Our starting design was an antibody Fv, modelled against ketohydroxyglutarate aldolase from Cyanophyceae.

Here is the target: MSDEQVQHIIVTVDDRNISVIPSIVAALESAGMKVEQVLPVIGIVTGEVSQSKLEELKSVPGVASVEIDRQMRAI

And here is the starting Fv: VH: QVQLVQSGAEVKKPGSSVKVSCKASGYTFTSDYISWVRQAPGQGLEYLGIINPRYGNPNYNEKFKGRVTITADKSTSTAYMELSSLRSEDTAVYYCARYGVRPRSGDYGLDVWGQGTMVTVSS VL: DVVMTQSPLSLPVTLGQPASISCRSSQSLVSILGFTYLYWFQQRPGQSPRRLIYEGSNRASGVPDRFSGSGSGTDFTLKISRVEAEDVGVYYCMQDLTLPITFGQGTKLEIK

Backbone model:
Amino acid sequence: MSDEQVQHIIVTVDDRNISVIPSIVAALESAGMKVEQVLPVIGIVTGEVSQSKLEELKSVPGVASVEIDRQMRAI
Amino acid sequence: QVQLVQSGAEVKKPGSSVKVSCKASGYTFTSDYISWVRQAPGQGLEYLGIINPRYGNPNYNEKFKGRVTITADKSTSTAYMELSSLRSEDTAVYYCARYGVRPRSGDYGLDVWGQGTMVTVSS
Amino acid sequence: DVVMTQSPLSLPVTLGQPASISCRSSQSLVSILGFTYLYWFQQRPGQSPRRLIYEGSNRASGVPDRFSGSGSGTDFTLKISRVEAEDVGVYYCMQDLTLPITFGQGTKLEIK
């Protein structure tokens, strides 16, 4: 059984690379991210990734940070 | 539950400044952005700026450049908007709104709004 | 700045009848990656705006299914299938593809 934990993540794009977000998205997808949304006004790419691939995303050129969305919505 | 609660109404004279507060609760303040939007009486909505509370770096609508200052205090989970050199045309309700970035719940865009703060500028 | 133009600006509607509001943008709100940056908000009298629709067609949590969004490119529509008394208010479209964030001028929905 696959026990690969899926993480919901928020990727921040380096300010210098906002104009090339489409190529950064392609690289993130190749590294295993399932992209859900791009928020170009603030340089954010959101989506999902397996836990085992999380560190690889941090090495994608143009990525400033990768954060796990740990905050659950209030019921 | 997620809430943004703003400071009370203000009456100001032309040339003065106003500082409106926006206290967030029910979520992690540093995980989403805060934007400010105003609405003059009988008019539409106008964007003022946005801040990342985690780093405190704002972006402003060019129309208000030099008059608007947006800040965030992580220790009190409170954002602030200060508008200087007030004119009568600045009379409006000022809103803070969360700009959500969360993939799990689809909380994108201006998803939670404060109650608004009426600022009246009169001589 | 991206200009958002709504029509009509005033929309009198009989209770139980459908309503339709148009929003046109001065540039495409669909990015080359296929994401749509169009939102709809409702502002009831005396209240703060409330998000109805995000990404052109997705209903926000708690929004009745009589509200629907459609459109692409520069032309978007908000529809209310059967108007209820609680739907009275002003409706705004918004874009967040580029800064500054911009809104349409609003459409005032009234019963009559």

I'll mark the antibody's residues HC or LC, for heavy and light chain; unmarked residues belong to the target. Numbering runs sequentially along each chain, without an antibody scheme. All structures here were modelled, and every effect on binding is an estimate that no experiment has tested.

The Fv straddled the target's Val35 to Leu39 strand and the loop after it. From one side, LC Phe35 and LC Tyr37 lay against the strand. From the other, CDR-H3 covered Leu39 and reached across to Asp69 and Gln71. HC Tyr33 and HC Tyr99 met Ile42, and HC Arg54 paired with Glu67.

## Design 1

We began with HC valine 101 to isoleucine and HC proline 103 to histidine, and predicted affinity was higher. The longer HC Ile101 kept Leu39 and added Ile10, plausibly filling a hydrophobic patch better. HC His103 gave up proline's contacts with His8, Ile10, Thr46 and Asp69 to rest on Gln37. Either mutation could have helped, and both entered the running best.

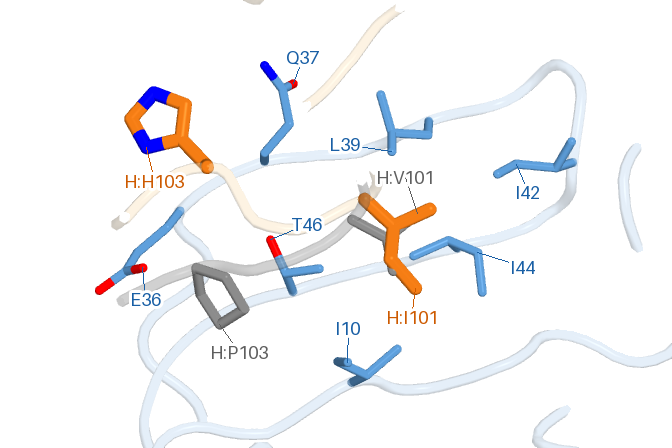
HC valine 101 to isoleucine and HC proline 103 to histidine near Ile10, Gln37 and Leu39, with old side chains gray, new ones orange and target residues blue. Dashes in these pictures mark polar contacts in a single prediction; a bond that most other predictions lack is treated as absent in the text.

## Design 2

With HC tyrosine 33 to leucine and HC histidine 103 to arginine, computed binding went down. HC Leu33 still touched Ile42, and HC Arg103 still touched Gln37, so the contacts offered no clear explanation. Neither mutation was kept.

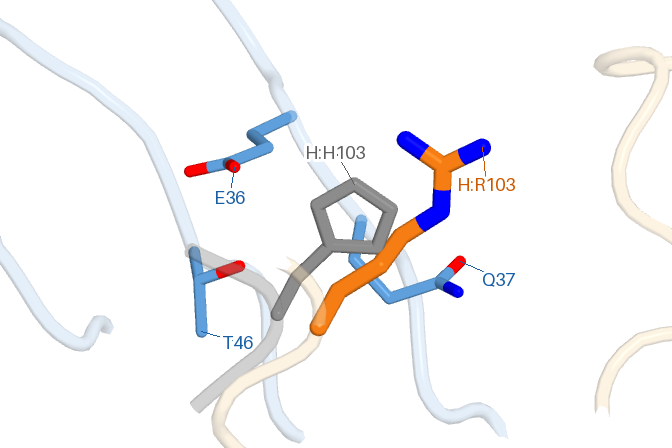
HC histidine 103 to arginine, with Glu36, Gln37 and Thr46.

## Design 3

HC arginine 104 to histidine, with HC aspartate 107 to glutamate, left predicted binding essentially unchanged. HC His104 traded salt bridges to Glu36 and Glu48 for contact with Met72, while HC Glu107 only grazed Gln71. Perhaps those bridges were worth little, as exposed ones often are. The running best stood.

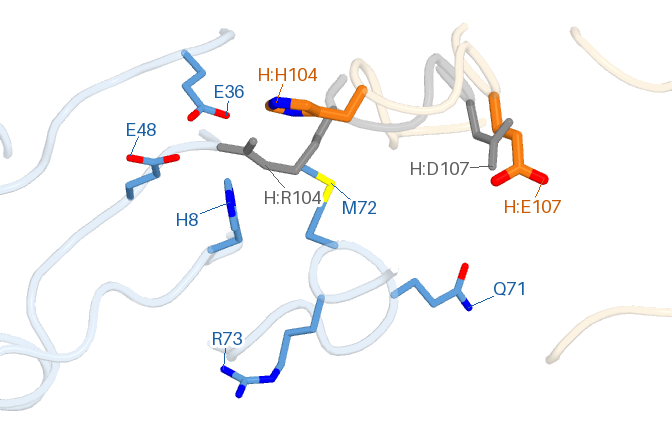
HC arginine 104 to histidine and HC aspartate 107 to glutamate, with Glu36, Glu48, Gln71 and Met72.

## Design 4

Next came LC leucine 99 to glutamine, and the modelled interface improved. Leucine had simply rested against Val41. Glutamine preserved that contact and hydrogen-bonded to the Val41 backbone, which a hydrocarbon side chain cannot do. That bond probably helped, as may a new one between HC Tyr55 and Glu67. The mutation was carried forward.

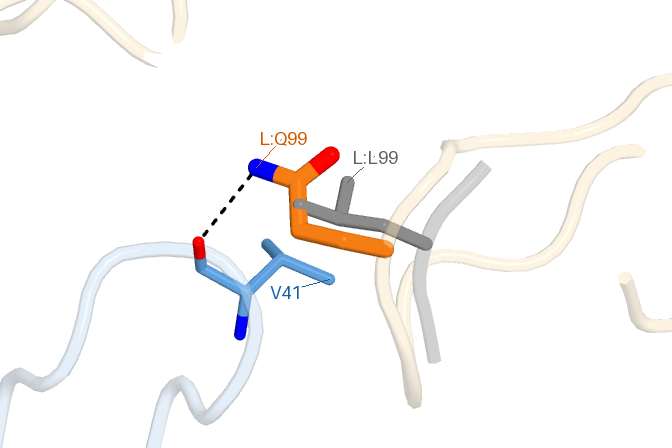
LC leucine 99 to glutamine beside Val41.

## Design 5

LC phenylalanine 35 to isoleucine plus LC tyrosine 37 to phenylalanine was disfavored by the calculation. Without its hydroxyl, LC Phe37 could not hydrogen-bond to the Val38 backbone. LC Ile35 touched only Gln37, where the ring had spanned Glu36 to Val38. Either loss could have loosened the hold on the strand, and the pair was dropped.

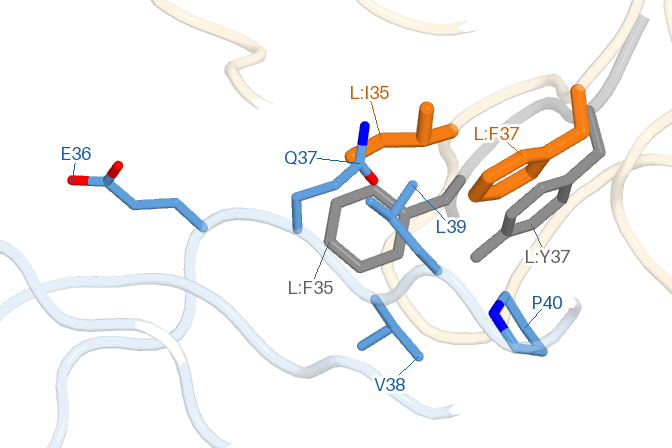
LC phenylalanine 35 to isoleucine and LC tyrosine 37 to phenylalanine, along Glu36 to Pro40.

## Design 6

After HC arginine 104 to lysine and HC aspartate 107 to tyrosine, computed binding held about level. HC Lys104, still positive, paired with Glu36 and Glu48. HC Tyr107 found no stable partner, whereas aspartate had bridged to Arg73 in the running best. We moved on without either.

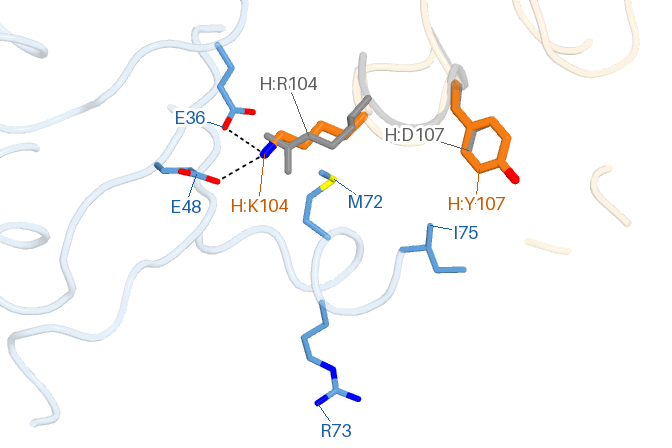
HC arginine 104 to lysine and HC aspartate 107 to tyrosine, with Glu36, Glu48 and Arg73.

## Design 7

HC arginine 104 to tyrosine came with LC phenylalanine 35 to leucine, and predicted affinity was lower. HC Tyr104 exchanged the Glu48 salt bridge for contacts with His8 and Met72 and a hydrogen bond to Asp69. LC Leu35 lost Glu36, suggesting again that a branched side chain covered the strand less well than a flat ring, though the effects could not be separated. Both were discarded.

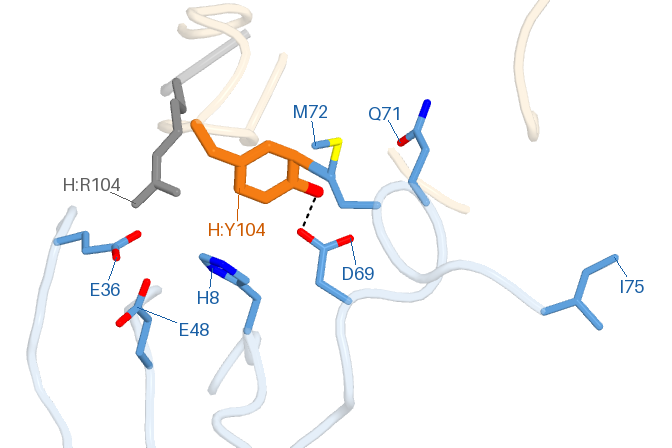
HC arginine 104 to tyrosine among His8, Glu48, Asp69 and Met72.

## Design 8

HC serine 105 to tyrosine, together with HC tyrosine 108 to valine, was favored by the calculation. The serine had made no lasting contact. HC Tyr105 lay against Met72, Arg73 and Ile75, and formed hydrogen bonds with Arg73 involving each residue's backbone. Meanwhile, the small HC Val108 gave up Leu39 and a hydrogen bond to Gln37. The new grip on the target's terminal loop may have outweighed that loss, or removing the old ring may have let CDR-H3 settle differently. This became the running best.

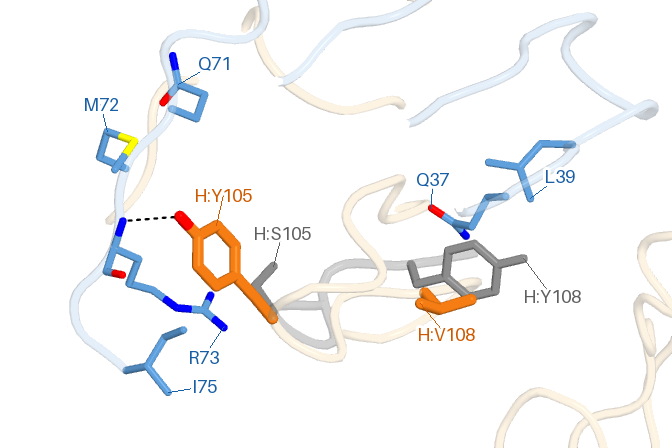
HC serine 105 to tyrosine and HC tyrosine 108 to valine, with Gln37, Leu39, Met72, Arg73 and Ile75.

## Design 9

With HC isoleucine 50 to valine and HC isoleucine 101 to asparagine, the modelled interface deteriorated sharply. HC Val50 still met Ile42, but HC Asn101 only skimmed the surface where isoleucine had nestled against Ile10, Leu39 and Ile44. A polar amide suits such a greasy patch poorly, making it the likelier cause. Neither mutation survived.

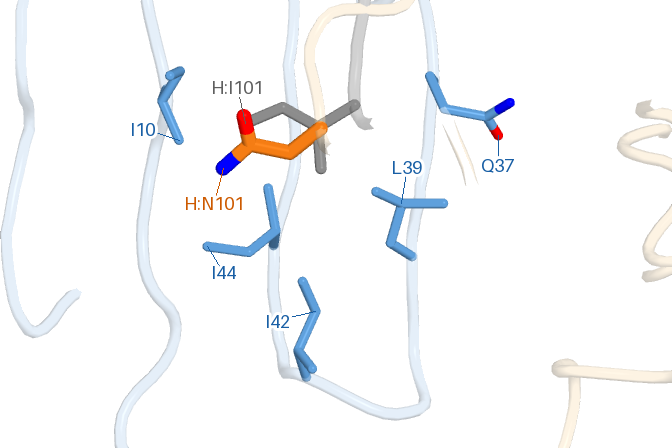
HC isoleucine 101 to asparagine, with Ile10, Leu39 and Ile44.

## Design 10

HC tyrosine 105 to phenylalanine and LC tyrosine 37 to glutamate reduced predicted binding. HC Phe105 stayed on Met72 and Arg73 but lost Ile75 and the bond to the Arg73 backbone. LC Glu37 lost both Pro40 and the Val38 backbone bond. Either change could have been costly, and both tyrosines stayed.

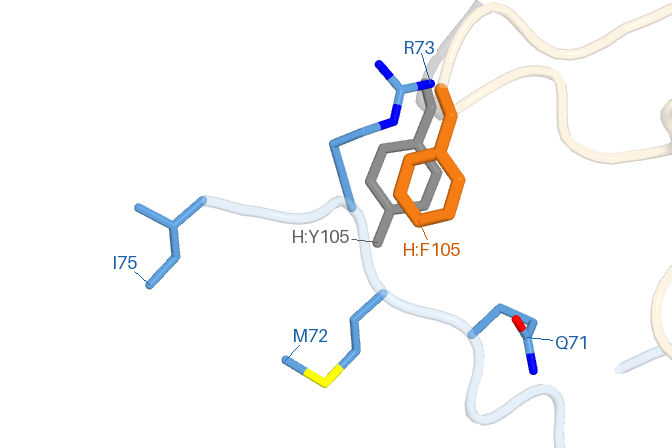
HC tyrosine 105 to phenylalanine beside Gln71, Met72, Arg73 and Ile75.

## Design 11

For HC arginine 102 to lysine with HC arginine 104 to histidine, computed binding went down. Both arginines had formed salt bridges with Asp69. Now HC Lys102 turned to Gln37, HC His104 offered Asp69 only a hydrogen bond, and neighboring HC Tyr105 lost part of its hold. Weaker charge pairing around Asp69 was one plausible reason. The running best kept its arginines.

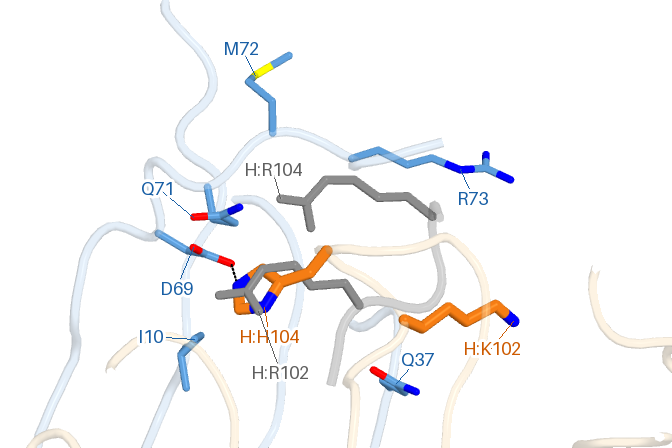
HC arginine 102 to lysine and HC arginine 104 to histidine near Gln37, Asp69 and Gln71, with the old binder laid onto the new pose.

## Design 12

HC tyrosine 33 to threonine, paired with LC phenylalanine 35 to histidine, gave much lower predicted affinity. HC Thr33 still touched Ile42, though with a smaller side chain. LC His35 gained a hydrogen bond to the Glu36 backbone but left Val38, and elsewhere some HC contacts with Gln71 and Glu67 disappeared. The new bond apparently could not repay the lost packing, and the pair was set aside.

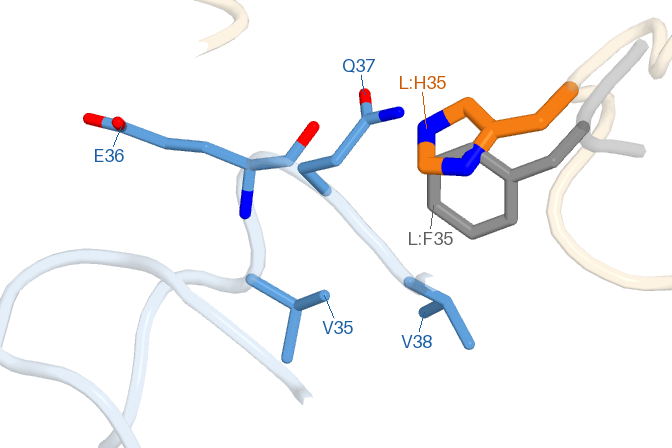
LC phenylalanine 35 to histidine along Val35 to Val38.

## Design 13

LC tyrosine 37 to proline, on its own, was strongly disfavored by the calculation. Proline made no sustained target contact, forfeiting the Val38 backbone bond and the packing against Val38 and Pro40. It may also have distorted CDR-L1, since LC Leu33 moved off Pro22. Here we could assign the cost to one position, and the tyrosine remained.

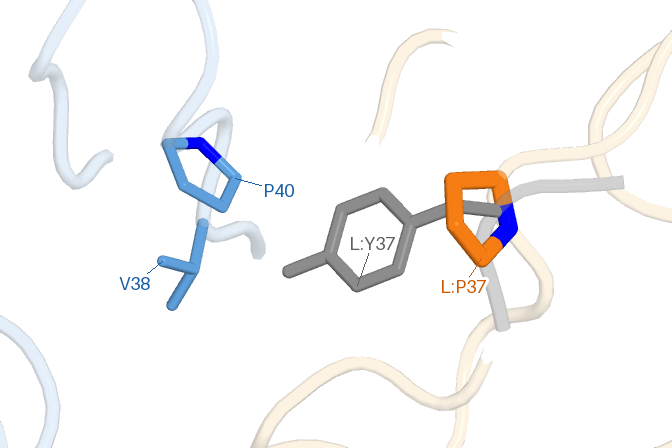
LC tyrosine 37 to proline, with Val38 and Pro40.

## Design 14

Then came HC aspartate 107 to alanine, with predicted binding about the same. The Arg73 salt bridge vanished, while HC Arg104 switched from Asp69 to Glu36 and Glu48. Either the lost bridge contributed little or the rearrangement made up for it. The running best was unchanged.

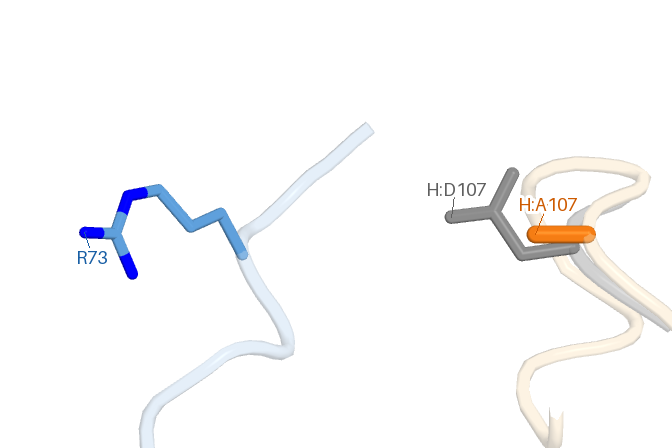
HC aspartate 107 to alanine beside Arg73.

## Design 15

HC arginine 102 to isoleucine and LC tyrosine 37 to glutamine sent computed binding far down. Uncharged HC Ile102 could not pair with Asp69, and it also lost Gln71. LC Gln37 merely brushed the strand, reproducing neither the ring's packing nor its hydrogen bond. Weakening both sites together probably explained the size of the drop, and neither mutation was retained.

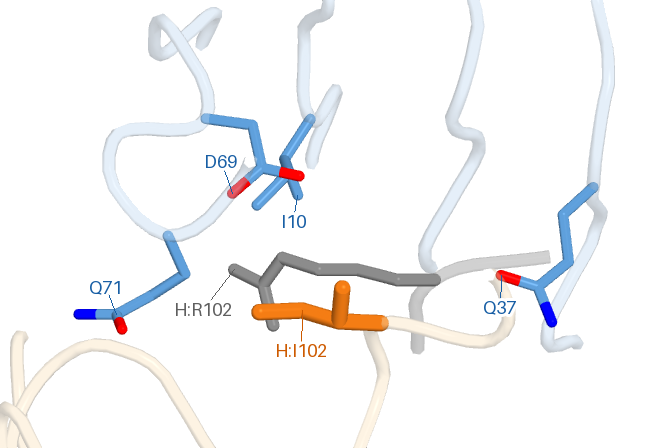
HC arginine 102 to isoleucine, with Asp69 and Gln71.

## Design 16

With HC histidine 103 to leucine and HC arginine 104 to tyrosine, predicted affinity hardly moved. HC Leu103 still rested on Gln37 and bonded to it through its own backbone, which needs no particular side chain. HC Tyr104 exchanged His8, Asp69 and Gln71 for Met72, apparently at little net cost. These mutations were not adopted.

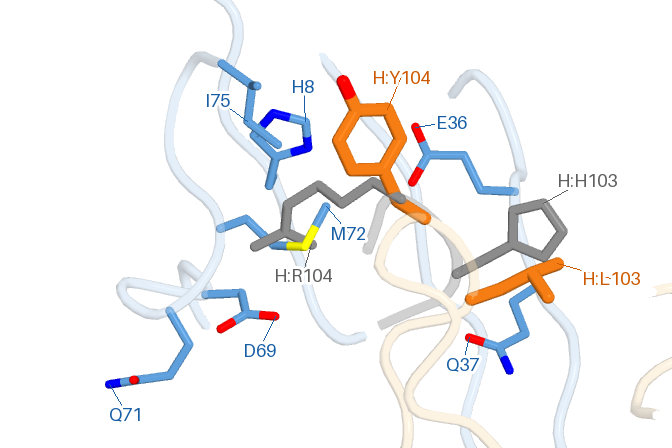
HC histidine 103 to leucine and HC arginine 104 to tyrosine, with Gln37, Asp69 and Met72.

## What the predictions favored

The overall best was design 8, with predicted binding greatly improved over the start. It carried HC valine 101 to isoleucine, HC proline 103 to histidine, HC serine 105 to tyrosine, HC tyrosine 108 to valine and LC leucine 99 to glutamine.

Here is its sequence: VH: QVQLVQSGAEVKKPGSSVKVSCKASGYTFTSDYISWVRQAPGQGLEYLGIINPRYGNPNYNEKFKGRVTITADKSTSTAYMELSSLRSEDTAVYYCARYGIRHRYGDVGLDVWGQGTMVTVSS VL: DVVMTQSPLSLPVTLGQPASISCRSSQSLVSILGFTYLYWFQQRPGQSPRRLIYEGSNRASGVPDRFSGSGSGTDFTLKISRVEAEDVGVYYCMQDLTQPITFGQGTKLEIK

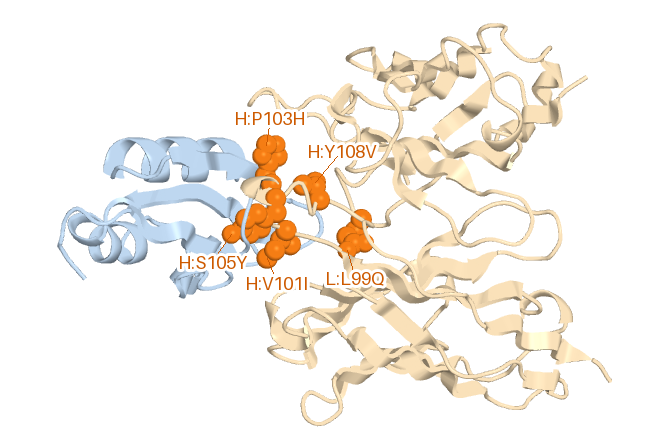
The final complex, with the target pale blue, the binder pale orange and side chains that differ from the start as orange spheres.

So what did this target want? Along its Glu36 to Pro40 stretch, the predictions favored aromatic rings: LC Phe35, and LC Tyr37 with its hydroxyl reaching the Val38 backbone. They also favored LC Gln99 bonding to the Val41 backbone, hydrophobic HC Ile101 against Ile10, Leu39 and Ile44, HC Tyr33 on Ile42, HC Arg102 beside Asp69, and HC Tyr105 on the terminal loop, accompanied by a small HC Val108. Of these, only LC positions 37 and 99 were tested alone, so the rest remain inferences from paired mutations.

HC positions 103, 104 and 107 seemed more forgiving, even when salt bridges were lost. What the predictions advised against was putting a polar side chain on the hydrophobic patch, leaving Asp69 without a positive partner nearby, or replacing the rings that held the strand.